Interviewer: What surface of the target, an LPP20 family lipoprotein from Alteromonadales, does this 63-residue minibinder cover?

The target sequence is: MKKISIVAATCLFLGACSSHESKPIMLESTDSVPNWVLNPNVDNALAAASCVPWSGNLSIDKAQSLAMARAEIAQQINLKVSVLDKMYQRKLEADDRQNIGGTFEQVSKQISQQTLVNTKASKVEFAKIDGKKQLCTLVTLSENKSDLLFEQLVGKSGANIDPTSKAALYEEFRAQKASKELEVELKKLNSQG

The starting binder is: GGISITTIITIITTAIEMTPRYLETRRSLRRVMRRKGMSRRERRRVLRRKRRQFLGALALLIQ

This is the structural model for those sequences.
Amino acid sequence: MKKISIVAATCLFLGACSSHESKPIMLESTDSVPNWVLNPNVDNALAAASCVPWSGNLSIDKAQSLAMARAEIAQQINLKVSVLDKMYQRKLEADDRQNIGGTFEQVSKQISQQTLVNTKASKVEFAKIDGKKQLCTLVTLSENKSDLLFEQLVGKSGANIDPTSKAALYEEFRAQKASKELEVELKKLNSQG
Amino acid sequence: GGISITTIITIITTAIEMTPRYLETRRSLRRVMRRKGMSRRERRRVLRRKRRQFLGALALLIQ
């Protein structure tokens, strides 16, 4: 008597992976994503938001979320400084003065690290994103701190700037452009080269 | 000067930990934005911003 029952028989239903009828997922899906995660806008401030999957360890998750949001703030500062530096270079060229490029950009790298470590999370909240719990942070850099950053840039650069030119540069630096507008401006600058 | 071996190991370890979490969040956000009916242009803008956040965070570790 052979025990080779062809067990496979029926369960031959390789359809063992009826893979996907298990998708009765309801639409009320439960996503709860704060709007500031998708559109981090705060009046009179630079803002950035980031989320990480919840690991159960608040210290680790918050630190990683903050690091990514602070990195975006740094990128926003770098974009503003790049525009500022190019405006200053064009001003020098228009006045028949050839000066050293990169004045504000080099100083900015020295200053922005201090600014970044001083930014605080203005919001720390859980969200449910695609059915999964995540920890989200919103980081802001207030207008007052942006003004201090501008004064440090000008002061440490050693640039000799007349008051009228300084006021124009300050106004451009202070402008809180939407991320879309900053990206367009950077695109224009990059297409020149 | 030079960078210590301990610092290099920490940077590599942190990057290894952050990468799968970033990819998971990016994928989850993409799905939610599609369910919310956001246009492709809007979705790409958000995802591009998240990629820059992640790469920027890695760059700050190296400094």

Designer: The binder's first helix lies across target strands carrying C51, P53 and I129, and reaches the acidic loop residues D31 and D130. Its second helix meets the target helix bearing M68, E72 and Q75. Every structure and outcome here is a computational prediction, with no laboratory measurement behind it.

Interviewer: What does Q53H do in the binder's second helix?

Designer: Q53 hydrogen-bonds to the target's A49 backbone and E72, and rests against M68. Histidine is predicted to weaken binding greatly, leaving no reliable placement for the binder. Its shorter, rigid side chain probably cannot bridge the same partners, so glutamine stays.

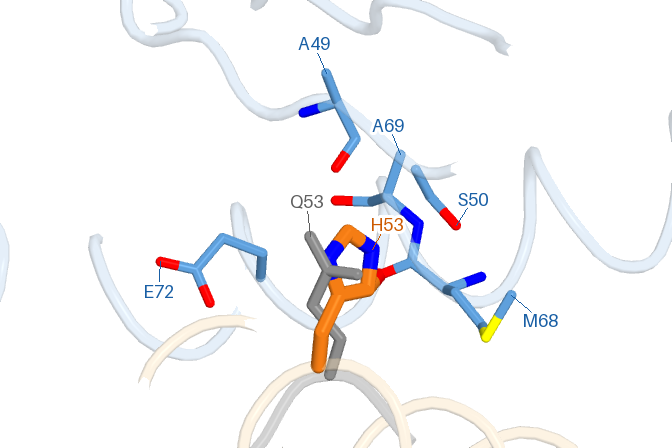
Q53H beside target A49, M68 and E72, with the old side chain gray, the new one orange and target residues blue. Here and below, any dashes link polar atoms that lie close in one sampled model; some don't hold up in repeat predictions, and the text doesn't count them.

Interviewer: And V32A, in the first helix?

Designer: V32 touches target I129 and D130. With alanine, computed binding goes up, making this the best design so far. A32 sits against target D31, while binder K50 trades its hydrogen bond to the target's A49 backbone for one to S50. The smaller side chain may let the helix settle more comfortably against the loops.

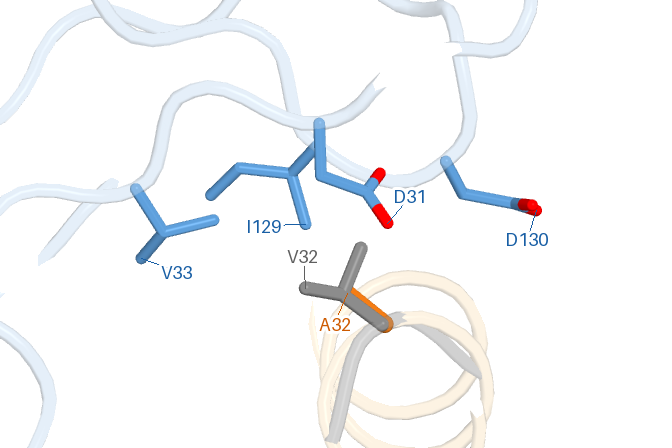
V32A near target D31, I129 and D130, with the old binder laid onto the new pose.

Interviewer: With A32 carried forward, what about R21N and F54L?

Designer: R21 forms a salt bridge with target D61 and hydrogen bonds to Q64 and the P53 backbone, while F54 leans on target M68. Computed binding goes down sharply. N21 still touches P53 and bonds to Q64 but loses the other links, and L54 only grazes M68. Binder M18 gains contact with M68, and binder R52 loses its bond to target Q75. This design alone cannot separate the two changes.

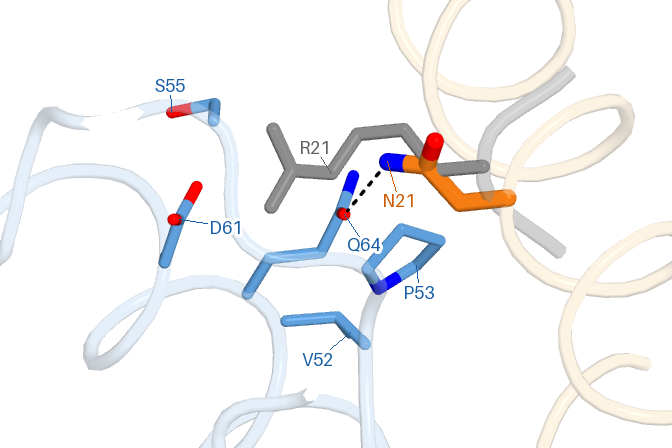
R21N beside target P53, D61 and Q64.

Interviewer: How do P20A, F54L and L60T fare together?

Designer: P20 has no lasting target contact, F54 meets target M68, and L60 meets target A71. The set is predicted to weaken binding severely, and no dependable pose emerges. A short, polar threonine may suit the nonpolar spot at A71 poorly, though the other changes could contribute.

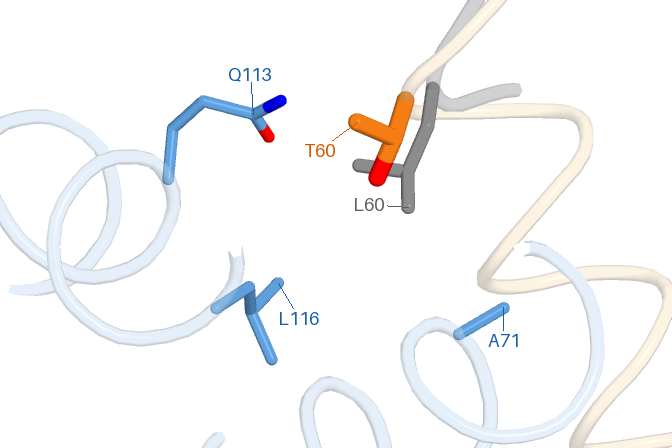
L60T near target A71, Q113 and L116, with the variant laid onto the earlier design's pose.

Interviewer: What about E17Q, S28H and V46K?

Designer: E17 has no regular partner, S28 lies against target I129, and V46 just brushes target L38. Computed binding falls steeply, and the binder's position becomes uncertain. Histidine might crowd the space that serine occupies, but its effect is not isolated.

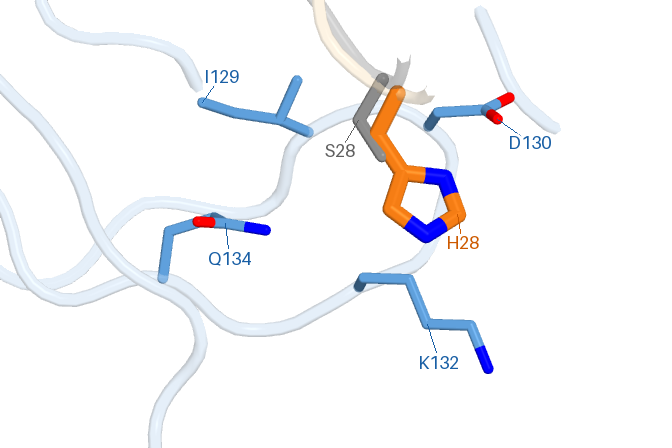
S28H among target I129, D130, K132 and Q134.

Interviewer: What does R21N do by itself?

Designer: It again replaces the arginine linked to target P53, D61 and Q64. Predicted binding is about unchanged, so the V32A design remains the best so far. N21 keeps the P53 contact and Q64 hydrogen bond, and binder M18 now touches Q64 too. The D61 salt bridge appears dispensable, which suggests that the earlier paired design suffers from F54L or from the combination.

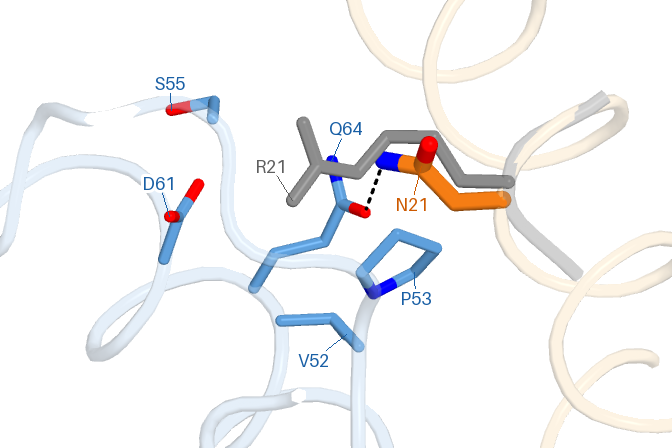
R21N with target V52, P53, D61 and Q64.

Interviewer: And M18L with K36I?

Designer: Both sit in the first helix, where M18 skims target M68 and K36 rests on target L38. The pair is predicted to weaken binding. L18 settles against target Q64 and M68, but I36 hardly reaches D31 and L38, and binder T25 loses its packing against target Q134. Those losses may outweigh the closer fit at position 18.

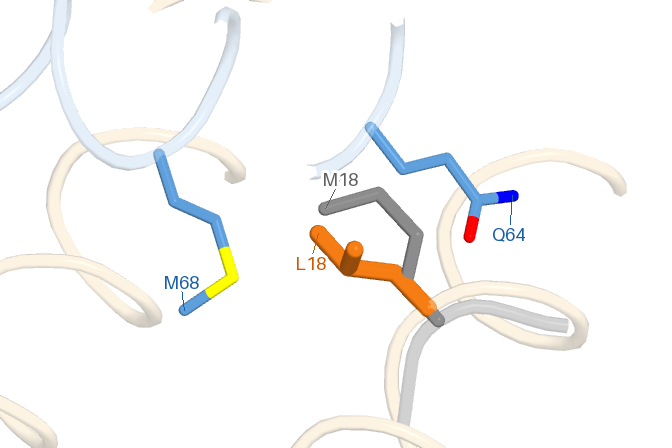
M18L beside target Q64 and M68.

Interviewer: What happens with L29V, R35E and K50H?

Designer: L29 touches target I129, and R35 pairs with target D31 and D130. K50 hydrogen-bonds to the target's S50 and C51 backbone and lies along M68. Computed binding goes down a long way, without a trustworthy pose. Glutamate facing two aspartates is a plausible source of repulsion, although all three changes disturb contacts.

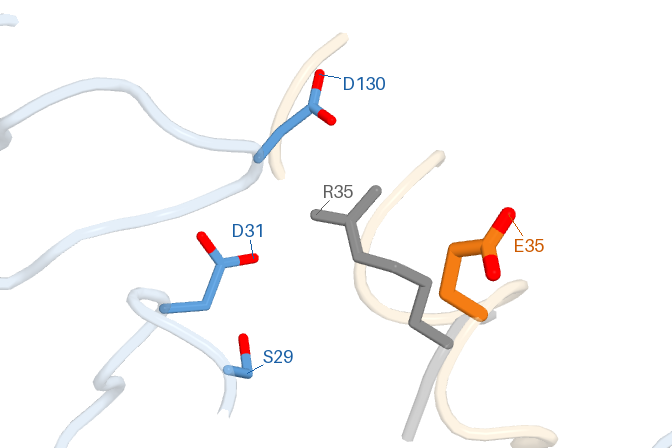
R35E near target S29, D31 and D130.

Interviewer: How about L23R?

Designer: L23, in the first helix, makes no consistent contact with the target. Arginine there is predicted to weaken binding. It finds no steady partner either, so the contacts do not explain the result.

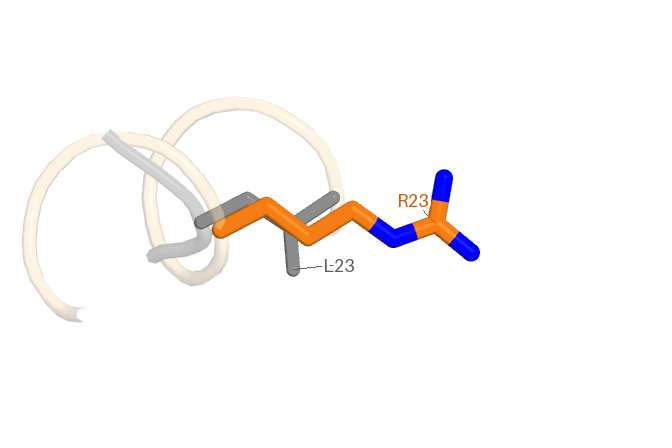
L23R, with no target residue close enough to be drawn.

Interviewer: What comes of E24R, R45M and R52F?

Designer: E24 touches target P53 and forms a salt bridge with K132. R45 hydrogen-bonds to target N39, and the backbone of R52 bonds to target Q75. Predicted binding drops heavily, and the binder has no convincing placement. Putting a positive charge beside K132 could be responsible, but the three effects are entangled.

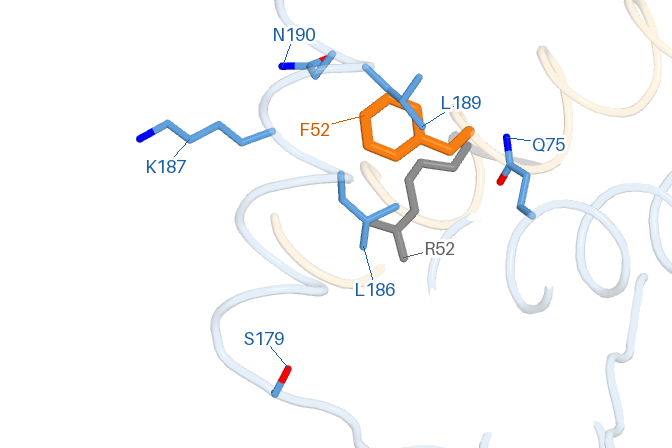
R52F near target Q75, S179 and L186.

Interviewer: And R45N alone?

Designer: That shortens the second-helix residue bonded to N39, in a target loop. Computed binding stays about level, and the change is not kept. N45 has no stable target contact, so the N39 bond seems to contribute little.

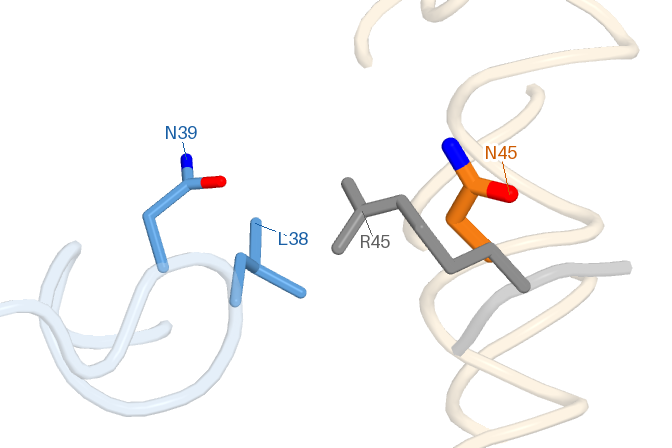
R45N beside target L38 and N39.

Interviewer: What about E17W, R35M and R52K?

Designer: E17 lacks a steady partner, R35 pairs with target D31 and D130, and R52 bonds through its backbone to target Q75. Together these are predicted to weaken binding greatly. W17 gains contact with target I60 and K52 pairs with target E183, but M35 holds nothing, and binder A32 and K36 lose touch with target D31 and L38. That end of the first helix may loosen without its salt bridges, though R35M is not tested alone.

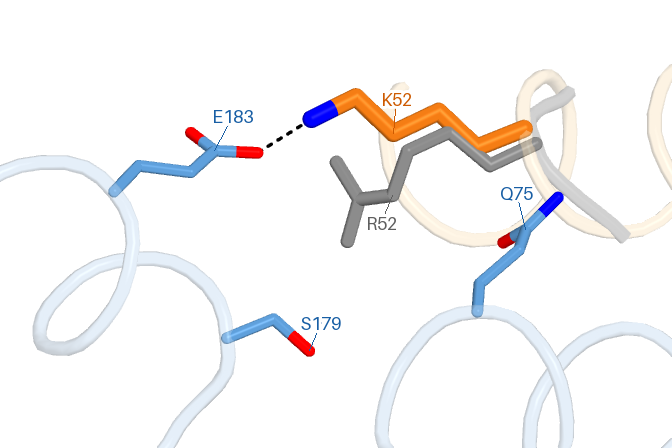
R52K with target Q75, S179 and E183.

Interviewer: What does S28K do?

Designer: S28 sits against I129 on a target strand. With lysine, computed binding goes down sharply and no reliable pose remains. Taken with the design containing S28H, this suggests there is room only for a small side chain. The target's nearby K132 may also repel lysine.

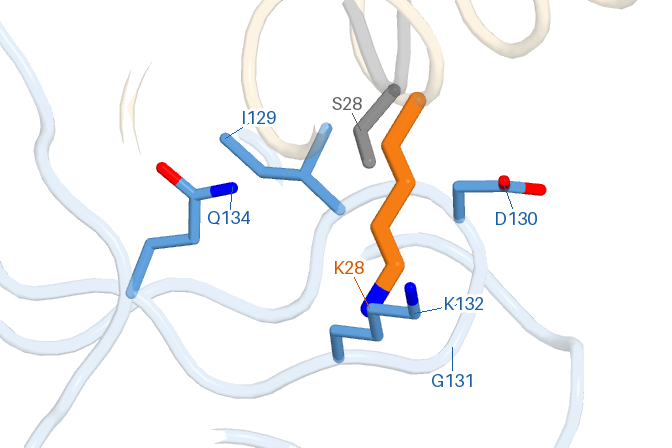
S28K near target I129, D130 and K132, with the variant laid onto the earlier design's pose.

Interviewer: How do P20D, R21E and L60V fare?

Designer: P20 has no regular contact, R21 engages target P53, D61 and Q64, and L60 touches target A71. Predicted binding is far weaker, with the complex left uncertain. New acidic residues near D61 could be repelled where a neutral asparagine is tolerated, and valine may fall short of A71. Neither explanation is isolated.

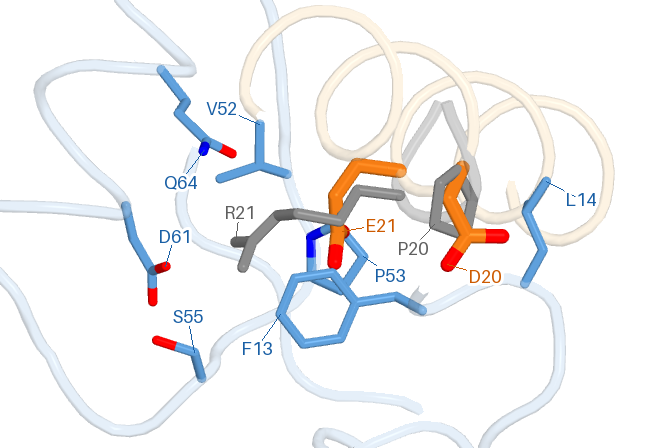
R21E and P20D near target P53, D61 and Q64, with the variant laid onto the earlier design's pose.

Interviewer: And E17T, P20A and R21N?

Designer: Neither E17 nor P20 holds the target steadily, while R21 has its links to target P53, D61 and Q64. This combination is predicted to strengthen binding, and it joins V32A in the best design so far. T17 lightly touches Q64, A20 remains free, and N21 keeps P53 and Q64. Binder T25 gains a hydrogen bond to the target's C51 backbone, and binder K50 switches from target S50 to the A49 backbone. Since R21N alone makes little difference, the gain probably involves the other changes. Replacing proline, for example, may give a more regular helix.

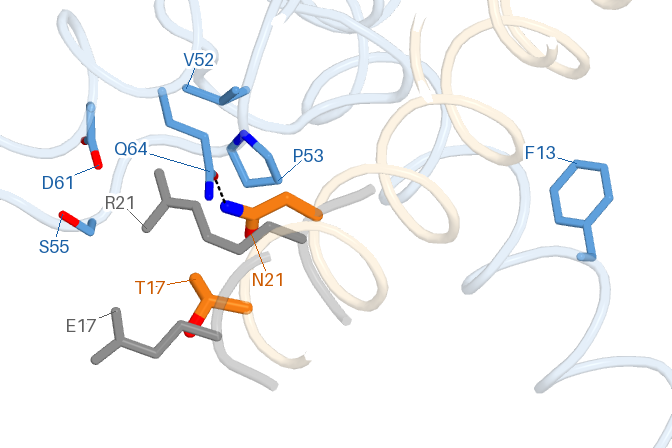
R21N and E17T near target P53, D61 and Q64.

Interviewer: On that design, what do K50Q and F54L do?

Designer: K50 bonds to the target's A49 backbone, and F54 rests on target M68. Computed binding goes up, and both changes are kept. Q50 only grazes M68, while L54 sits against it. Binder R49 gains a hydrogen bond to the target's V37 backbone, and binder R52 loses a salt bridge with target E183. F54L also appears in two designs with much weaker predicted binding, so leucine's fit seems to depend on its neighbours, and neither change earns the credit alone.

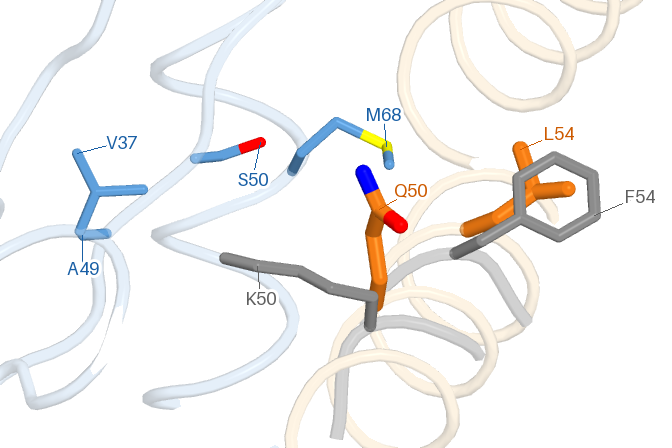
K50Q and F54L with target V37, A49, S50 and M68.

Interviewer: What about Q53F?

Designer: Here Q53 hydrogen-bonds to the target's A49 backbone, S50 and E72, and lies against M68. Phenylalanine is predicted to weaken binding drastically, with no credible pose. Its ring cannot supply those bonds. Since histidine also fares badly, this spot probably needs both the reach and the amide of glutamine.

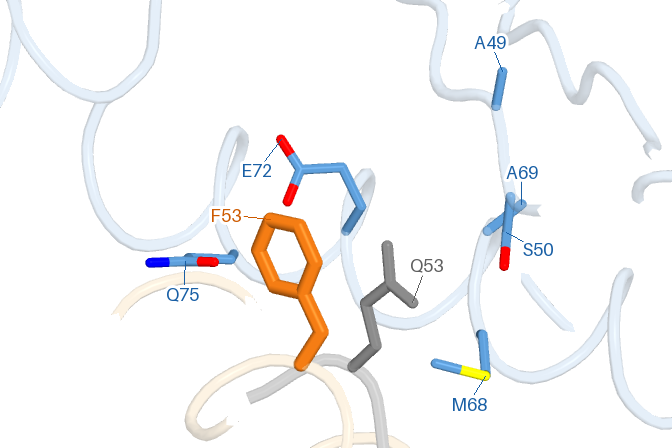
Q53F among target A49, S50, M68 and E72.

Interviewer: Which design is best overall?

Designer: The one combining E17T, P20A, R21N, V32A, K50Q and F54L, whose predicted binding is far stronger than the starting binder's.

Its sequence is: GGISITTIITIITTAITMTANYLETRRSLRRAMRRKGMSRRERRRVLRRQRRQLLGALALLIQ

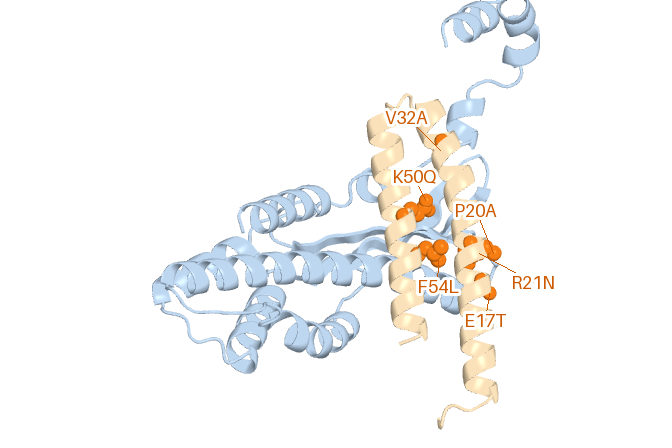
The whole final complex, with the target pale blue, the binder pale orange and side chains that differ from the start as orange spheres.

Interviewer: So what does this target want from a binder?

Designer: Single changes give the clearest guidance. The predictions favor glutamine at binder position 53, bridging the target's A49 and S50 to E72, and small residues at 28 and 32, near target I129 and D31.

Combined changes suggest, less firmly, keeping binder R35 opposite target D31 and D130, and binder E24 opposite target K132. The modelled interface also has nonpolar binder residues at 29, 33, 54 and 60, covering target I129, L38, M68 and A71 respectively, with hydrogen bonds from binder T25 and R49. Asparagine suffices at binder positions 21 and 45.

The predictions argue against rings at 53, bulk at 28 and arginine at 23, and probably against acidic residues at 21 or 35, where the target already presents negative charge.